Student: How does this antibody Fv sit on its target, a trigger factor C-terminal domain-containing protein from the Parcubacteria group?

Target: MSQKEVIQQFVDELIKQASLDDLPGELLDEQKKNLLAEVERRLGLAVARHLEGEDLDELSRLLETEDIETETLLEFFRSKVANFDELVKETLTKFATEFLQSFPAEIKV

Starting design: VH: EVQLQQSGVELVRAGSSVKMSCKASGYTFTLFYMNWVKQRPGQGLEWIGYNYPRNGNTAYNEKFKGKTTLTVDKSSSTAYMQLRSLTSEDSAVYFCARQFPIPVLGGFDYWGQGTTLTVSS VL: DIQMTQIPSSLSASLGDRVSISCRASQDIDDRLNWYQQKPDGTIKLLIYFADKLQSGVPSRFSGSGSGTDYSLTISNLEQEDIATYFCQQLYSDTSTFGGGTKLEIK

Tutor: The structures and binding outcomes here are all computed, not measured. Numbering runs sequentially along each chain; antibody residues are marked heavy or light.

CDR-H3 lies against the target's helices, with heavy Ile102, Val104 and Leu105 gathered around target Phe10. Heavy Tyr33 hydrogen-bonds to target Gln17, heavy Arg54 reaches the target backbone, and light Arg32 forms a salt bridge with target Glu13. Each mutant is compared with the template, the best design so far.

Student: Is heavy p.Tyr33Asn + p.Phe100Ile predicted to bind better, worse or the same?

Tutor: Far worse, with no reliable pose. In the template, heavy Tyr33 in CDR-H1 bonds to target Gln17, and heavy Phe100 in CDR-H3 rests on target Ala96. The smaller replacements may fall short of those partners, but their effects can't be separated.

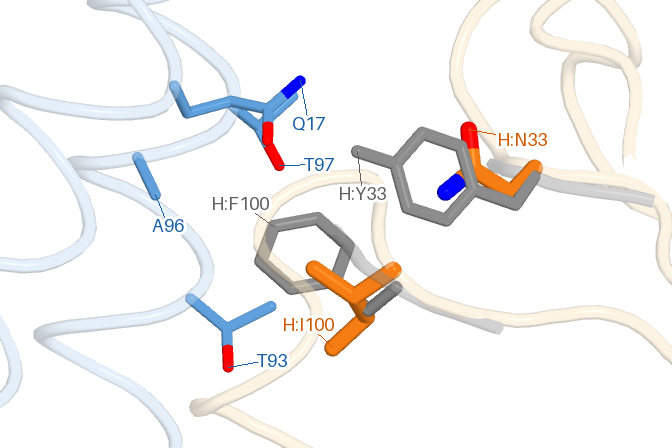
Heavy p.Tyr33Asn + p.Phe100Ile laid onto the template's pose near target Gln17 and Ala96, with old side chains gray, new ones orange and target residues blue. Here and below, any dashes link polar atoms that lie close in one sampled model; the text goes by what most predictions agree on, which may be fewer bonds.

Student: Does heavy p.Arg54Ile + light p.Arg32Leu reduce predicted binding?

Tutor: Yes, drastically, and the Fv finds no convincing placement. Heavy Arg54 in CDR-H2 had bonded to the backbone of target Leu100 and Phe103, while light Arg32 in CDR-L1 paired with target Glu13. Hydrocarbon side chains can do neither job, and either loss could matter.

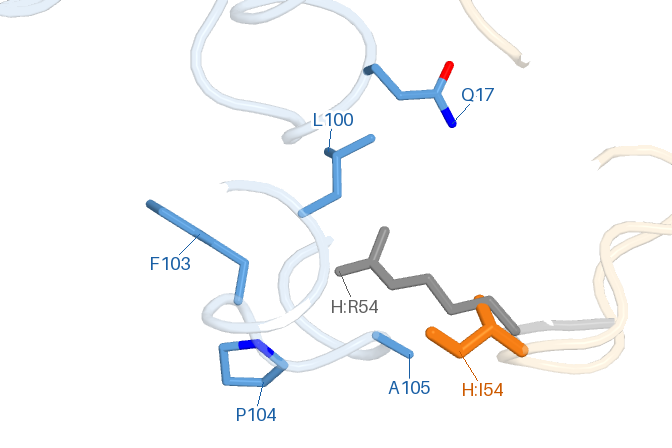
Heavy p.Arg54Ile laid onto the template's pose near target Leu100 and Phe103.

Student: Does light p.Gln55Glu compromise modelled binding?

Tutor: No, it's an improvement, and becomes the template. Light Gln55 in CDR-L2 only grazes target Lys89, whereas glutamate forms a salt bridge with it. Adding a complementary charge at the same size apparently outweighs losing heavy Val104's backbone hydrogen bond to target Glu13.

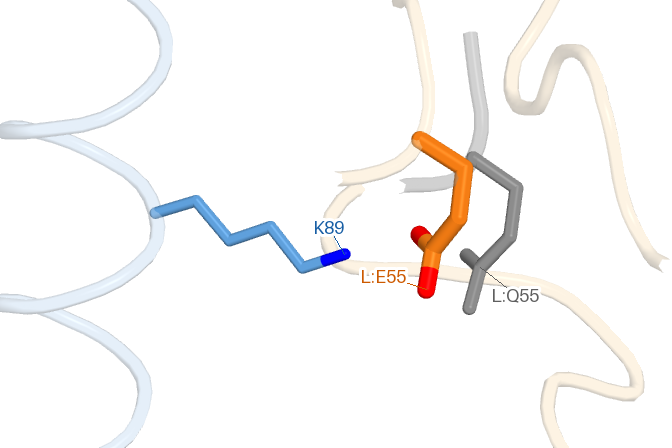
Light p.Gln55Glu beside target Lys89.

Student: How does light p.Glu55Gln + p.Ser96Ala compare in predicted binding?

Tutor: It's worse. The salt bridge to target Lys89 becomes a hydrogen bond, and light position 96 in CDR-L3 has no lasting target contact with either residue. Given the previous mutant, the lost charge is the likelier cause, so light Glu55 stays.

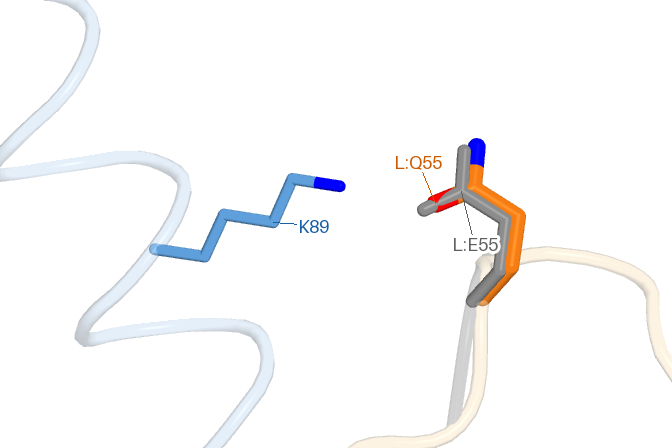
Light p.Glu55Gln beside target Lys89.

Student: Is heavy p.Ile102Val expected to reduce binding?

Tutor: Yes, sharply. Isoleucine at this CDR-H3 position packs against target Phe10, Glu13 and Leu14. Valine, one carbon smaller, no longer reaches Leu14, and a new contact between light Ser56 and target Glu86 doesn't compensate. This hydrophobic patch seems to need the longer side chain.

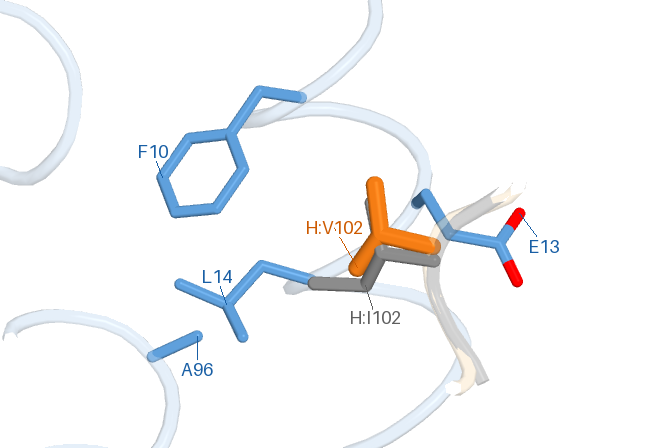
Heavy p.Ile102Val among target Phe10, Glu13 and Leu14.

Student: Does heavy p.Gly56Tyr compromise binding in the prediction?

Tutor: No, it roughly matches the template, which keeps glycine. This CDR-H2 position skims target Lys108, and tyrosine merely brushes Ile107 too. Heavy Asn55 gains packing on target Ala105 and heavy Pro101 a backbone bond to target Gln17, without clear benefit. The ring is probably too peripheral to bury much surface.

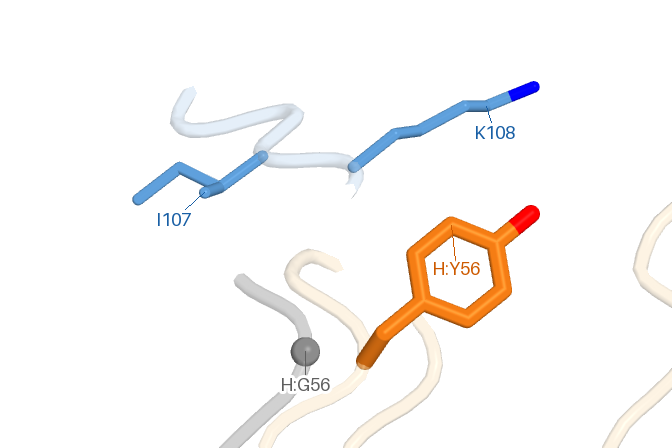
Heavy p.Gly56Tyr near target Ile107 and Lys108.

Student: Is heavy p.Pro101Val + light p.Asp31Lys better, worse or the same for predicted binding?

Tutor: Better, and both mutations carry forward. Heavy Val101 in CDR-H3 keeps proline's packing on target Gln17 and adds a backbone hydrogen bond, perhaps helped by the amide hydrogen that proline lacks. Heavy Tyr52 now packs on Gln17 too, heavy Val104 gains target Gln9, and heavy Leu31 trades target Gln101 for Leu100. Light position 31 in CDR-L1 hardly meets target Met1 either way. The contacts point toward valine, though neither mutation is tested alone.

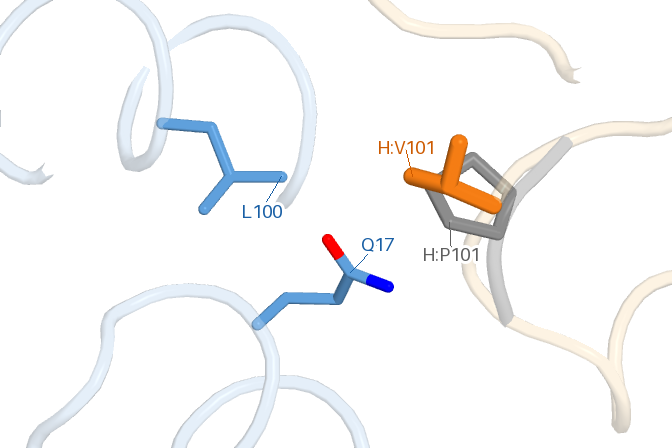
Heavy p.Pro101Val beside target Gln17 and Leu100.

Student: Does heavy p.Arg54Trp + light p.Asp52Thr reduce computed binding?

Tutor: Yes, greatly, and the pose changes. In this template heavy Arg54 bonds to the backbone of target Gln17 and leans on target Ala105; tryptophan only packs against Gln17. Light position 52 in CDR-L2 stays clear of the target, so suspicion falls mainly on losing arginine.

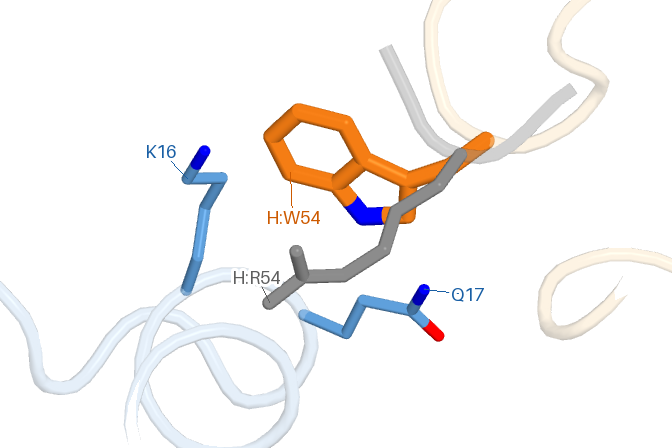
Heavy p.Arg54Trp near target Lys16 and Gln17, with the old binder laid onto the new pose.

Student: Is heavy p.Val101Met + light p.Glu55Gln predicted to compromise binding?

Tutor: Yes, severely. Methionine reaches target Leu100 but loses the backbone bond to target Gln17, and the Lys89 salt bridge again becomes a hydrogen bond. Although light Arg32 gains a bond to target Gln9, heavy Phe100 and Leu105 slip off target Ala96 and Thr93, respectively. The longer side chain may displace CDR-H3, compounding the lost charge.

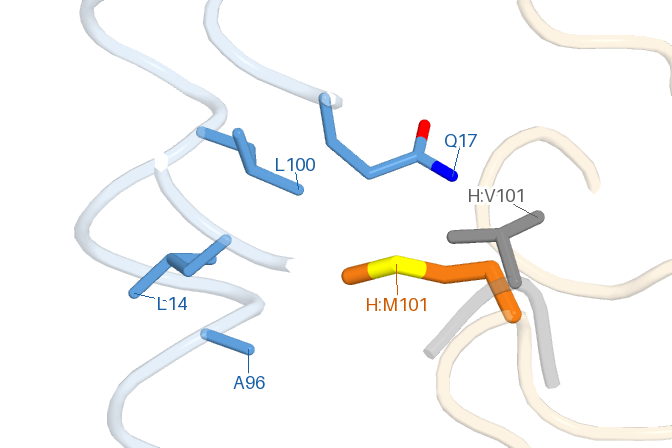
Heavy p.Val101Met near target Gln17 and Leu100.

Student: Where does heavy p.Arg54Leu stand against the template for predicted binding?

Tutor: Far below it, with no dependable pose. This mutation isolates the position. Leucine's side chain can't replace arginine's hydrogen bond to the target backbone at Gln17. Together with isoleucine and tryptophan, it suggests that the site wants a long, flexible hydrogen-bond donor.

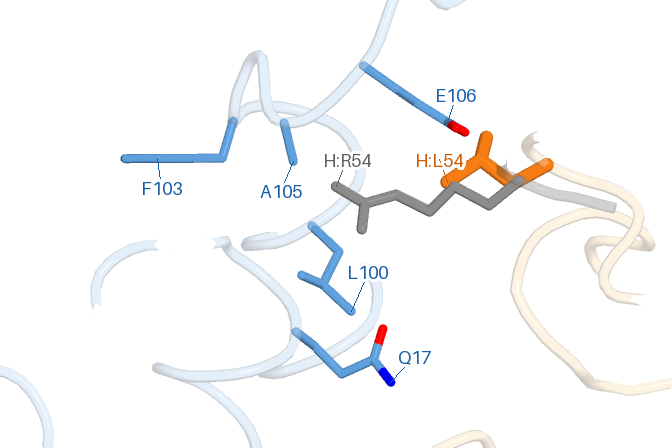
Heavy p.Arg54Leu laid onto the template's pose near target Gln17 and Ala105.

Student: Does heavy p.Phe100Tyr + p.Val101Leu reduce modelled binding?

Tutor: Yes, by a wide margin, and the placement becomes uncertain. In the template, heavy Phe100 lies on target Thr93 and Ala96, and heavy Val101 sits against target Gln17. An added hydroxyl and a longer side chain might crowd the loop, but no contacts confirm that.

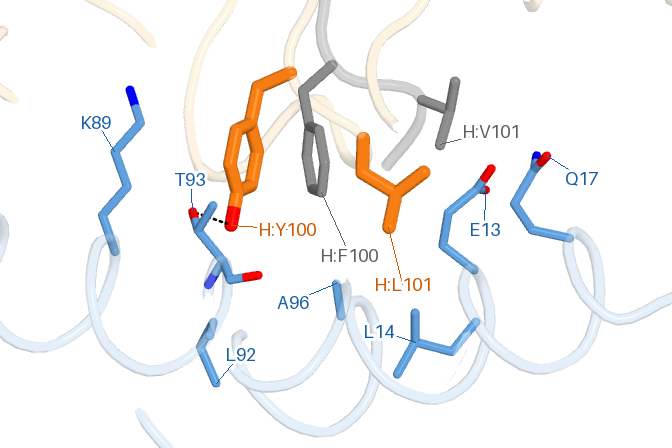
Heavy p.Phe100Tyr + p.Val101Leu near target Gln17, Thr93 and Ala96.

Student: Does heavy p.Pro103Arg + p.Val104Gln compromise expected binding?

Tutor: Yes, badly. Within CDR-H3, proline's packing on target Glu13 goes, and arginine finds no stable partner. Valine had covered target Val6, Gln9, Phe10 and Glu13, with a backbone bond to Glu13; glutamine scarcely reaches Gln9. Heavy Arg54 gains a bond to target Leu100's backbone, but heavy Leu105 loses target Thr93. A polar amide plausibly suits valine's partly hydrophobic niche poorly.

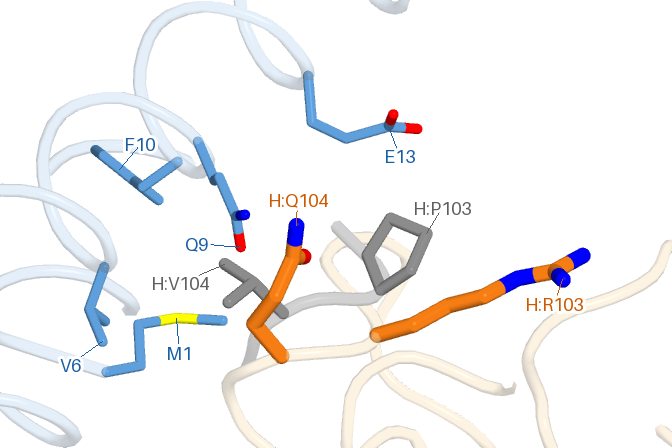
Heavy p.Pro103Arg + p.Val104Gln near target Val6, Gln9, Phe10 and Glu13.

Student: Is heavy p.Phe100Gly + p.Pro103Gln predicted to be better, worse or the same?

Tutor: Much worse. Glycine has no side chain to cover target Thr93 and Ala96, while glutamine exchanges proline's packing for a backbone bond to target Glu13. Light Phe50 gains target Gln9, but heavy Tyr52 loses target Gln17 and heavy Leu31 loses target Leu100. Both mutations could also loosen the loop.

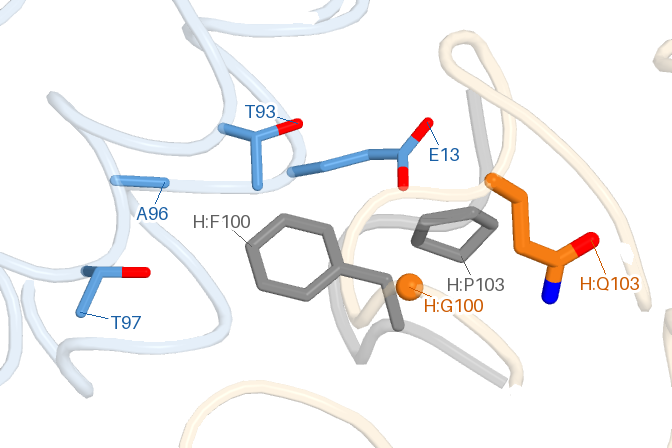
Heavy p.Phe100Gly + p.Pro103Gln near target Glu13, Thr93 and Ala96.

Student: Does heavy p.Pro103Val + p.Leu105Val reduce predicted binding?

Tutor: Yes, steeply. Heavy Val103 also makes a backbone bond to target Glu13. But heavy Leu105 had spanned target Phe10, Leu92 and Thr93, with a backbone bond to Lys89, and valine retains just Leu92. Light Lys53's salt bridge to target Asp85 also disappears. Shortening the leucine looks the more likely cause.

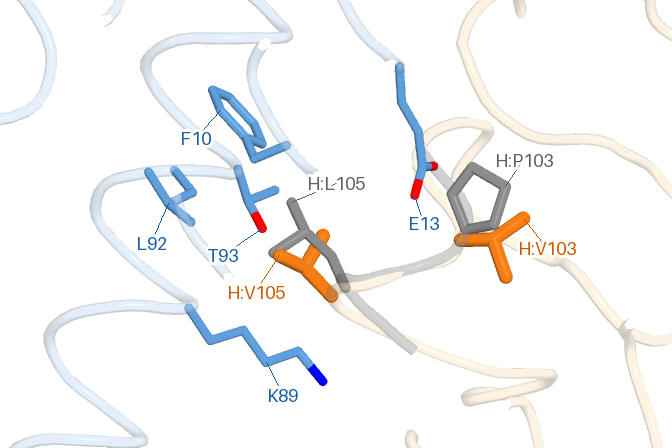
Heavy p.Pro103Val + p.Leu105Val near target Phe10, Glu13, Leu92 and Thr93.

Student: Does heavy p.Phe100Leu + light p.Tyr49Phe compromise computed binding?

Tutor: Yes, considerably. Leucine keeps target Thr93 but misses Ala96, perhaps for lack of a broad ring. Light position 49, in the framework, packs on target Lys89 with or without its hydroxyl. These modest contact changes don't fully explain so large a drop.

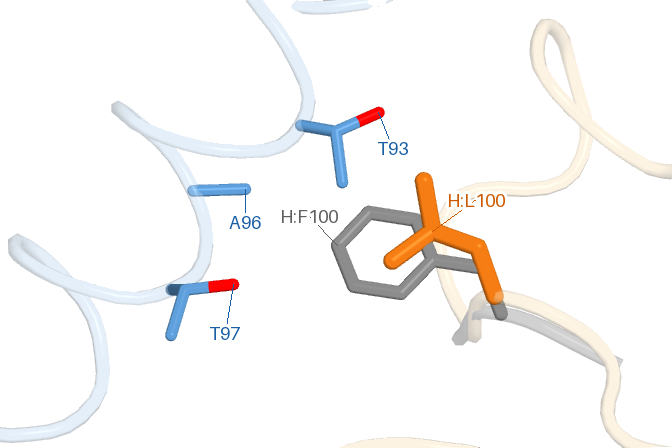
Heavy p.Phe100Leu beside target Thr93 and Ala96.

Student: How does heavy p.Ile102Gln + light p.Phe50Leu fare in predicted binding?

Tutor: Far worse. Glutamine bonds to target Phe10's backbone and still packs on Phe10 and Glu13, but gives up Leu14 and Gln17. In CDR-L2, leucine only brushes target Met1 and Val6, where phenylalanine rested on Met1. Light Arg32 gains a bond to target Gln9, while heavy Leu105 loses target Thr93. Losing Leu14 echoes heavy p.Ile102Val, though the light mutation may contribute.

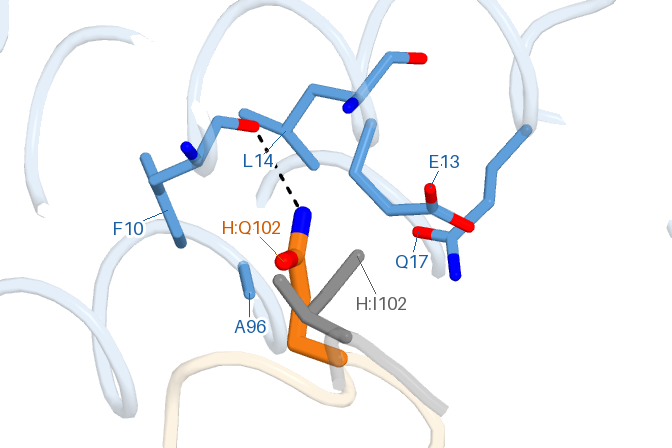
Heavy p.Ile102Gln among target Phe10, Glu13, Leu14 and Gln17.

Student: Does heavy p.Pro103Arg + light p.Arg32Tyr reduce modelled binding?

Tutor: No, it increases it, and both mutations are kept. Light Arg32 by now only grazes target Gln9, whereas tyrosine packs against and hydrogen-bonds to both Gln9 and Glu13. Heavy Arg103 replaces proline's packing with a backbone bond to Glu13. Light Asp30 gains a bond to target Gln9, light Lys31 packs on target Glu5, and heavy Arg54 bonds to target Leu100's backbone, while light Phe50 leaves target Met1.

Glutamine and valine at heavy 103 make the same backbone bond in poorer mutants, so tyrosine seems the likelier driver, although it isn't isolated.

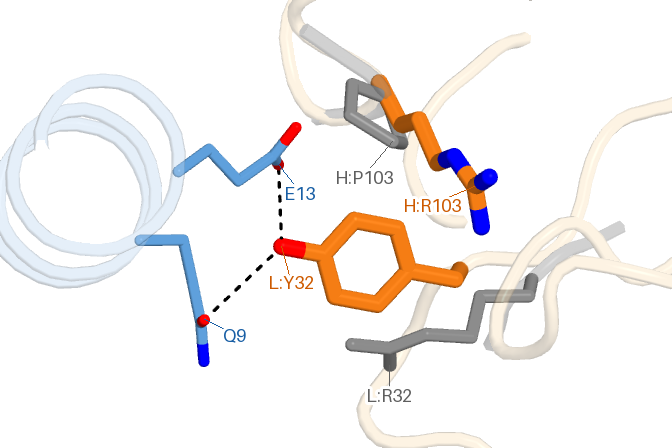
Heavy p.Pro103Arg + light p.Arg32Tyr beside target Gln9 and Glu13.

Student: Which design comes out best overall?

Tutor: That one, carrying heavy p.Pro101Val + p.Pro103Arg and light p.Asp31Lys + p.Arg32Tyr + p.Gln55Glu. It has a confidently modelled interface and is predicted to bind far better than the starting design.

Final design: VH: EVQLQQSGVELVRAGSSVKMSCKASGYTFTLFYMNWVKQRPGQGLEWIGYNYPRNGNTAYNEKFKGKTTLTVDKSSSTAYMQLRSLTSEDSAVYFCARQFVIRVLGGFDYWGQGTTLTVSS VL: DIQMTQIPSSLSASLGDRVSISCRASQDIDKYLNWYQQKPDGTIKLLIYFADKLESGVPSRFSGSGSGTDYSLTISNLEQEDIATYFCQQLYSDTSTFGGGTKLEIK

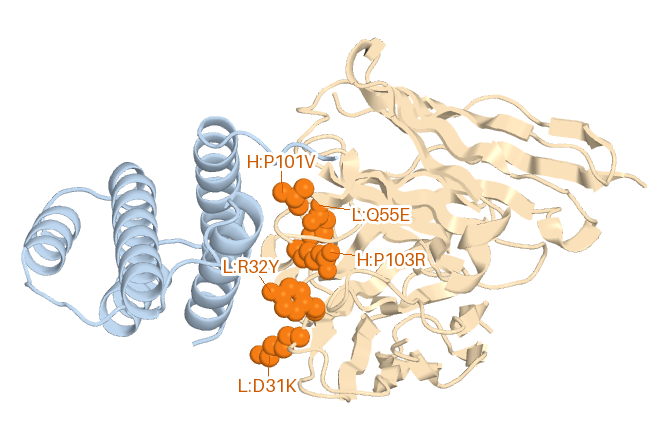
The final complex, with the target pale blue, the binder pale orange and side chains that differ from the start as orange spheres.

Student: So what does this target want from a binder?

Tutor: The predictions favor a closely fitted hydrophobic CDR-H3: heavy Ile102 reaching target Phe10 and Leu14, heavy Val104 against target Val6 and Phe10, heavy Leu105 spanning target Phe10, Leu92 and Thr93, and heavy Phe100 over target Thr93 and Ala96.

Around that core, they favor polar partners. Heavy Arg54 bonds to the target backbone, heavy Tyr33, Tyr52 and the backbone of compact Val101 engage target Gln17, and light Tyr32 meets target Gln9 and Glu13. Light Glu55, Lys53 and Lys31 form salt bridges with target Lys89, Asp85 and Glu5, respectively, although light Asp30 remains near the like-charged Glu5.

They disfavor shorter or polar side chains in the core, longer ones at heavy 101, hydrophobic replacements for heavy Arg54, and neutralizing light Glu55. The clearest evidence is for heavy Ile102, heavy Arg54 and light Glu55, where single mutations isolate the effect; the other preferences rest on paired mutations or contacts alone.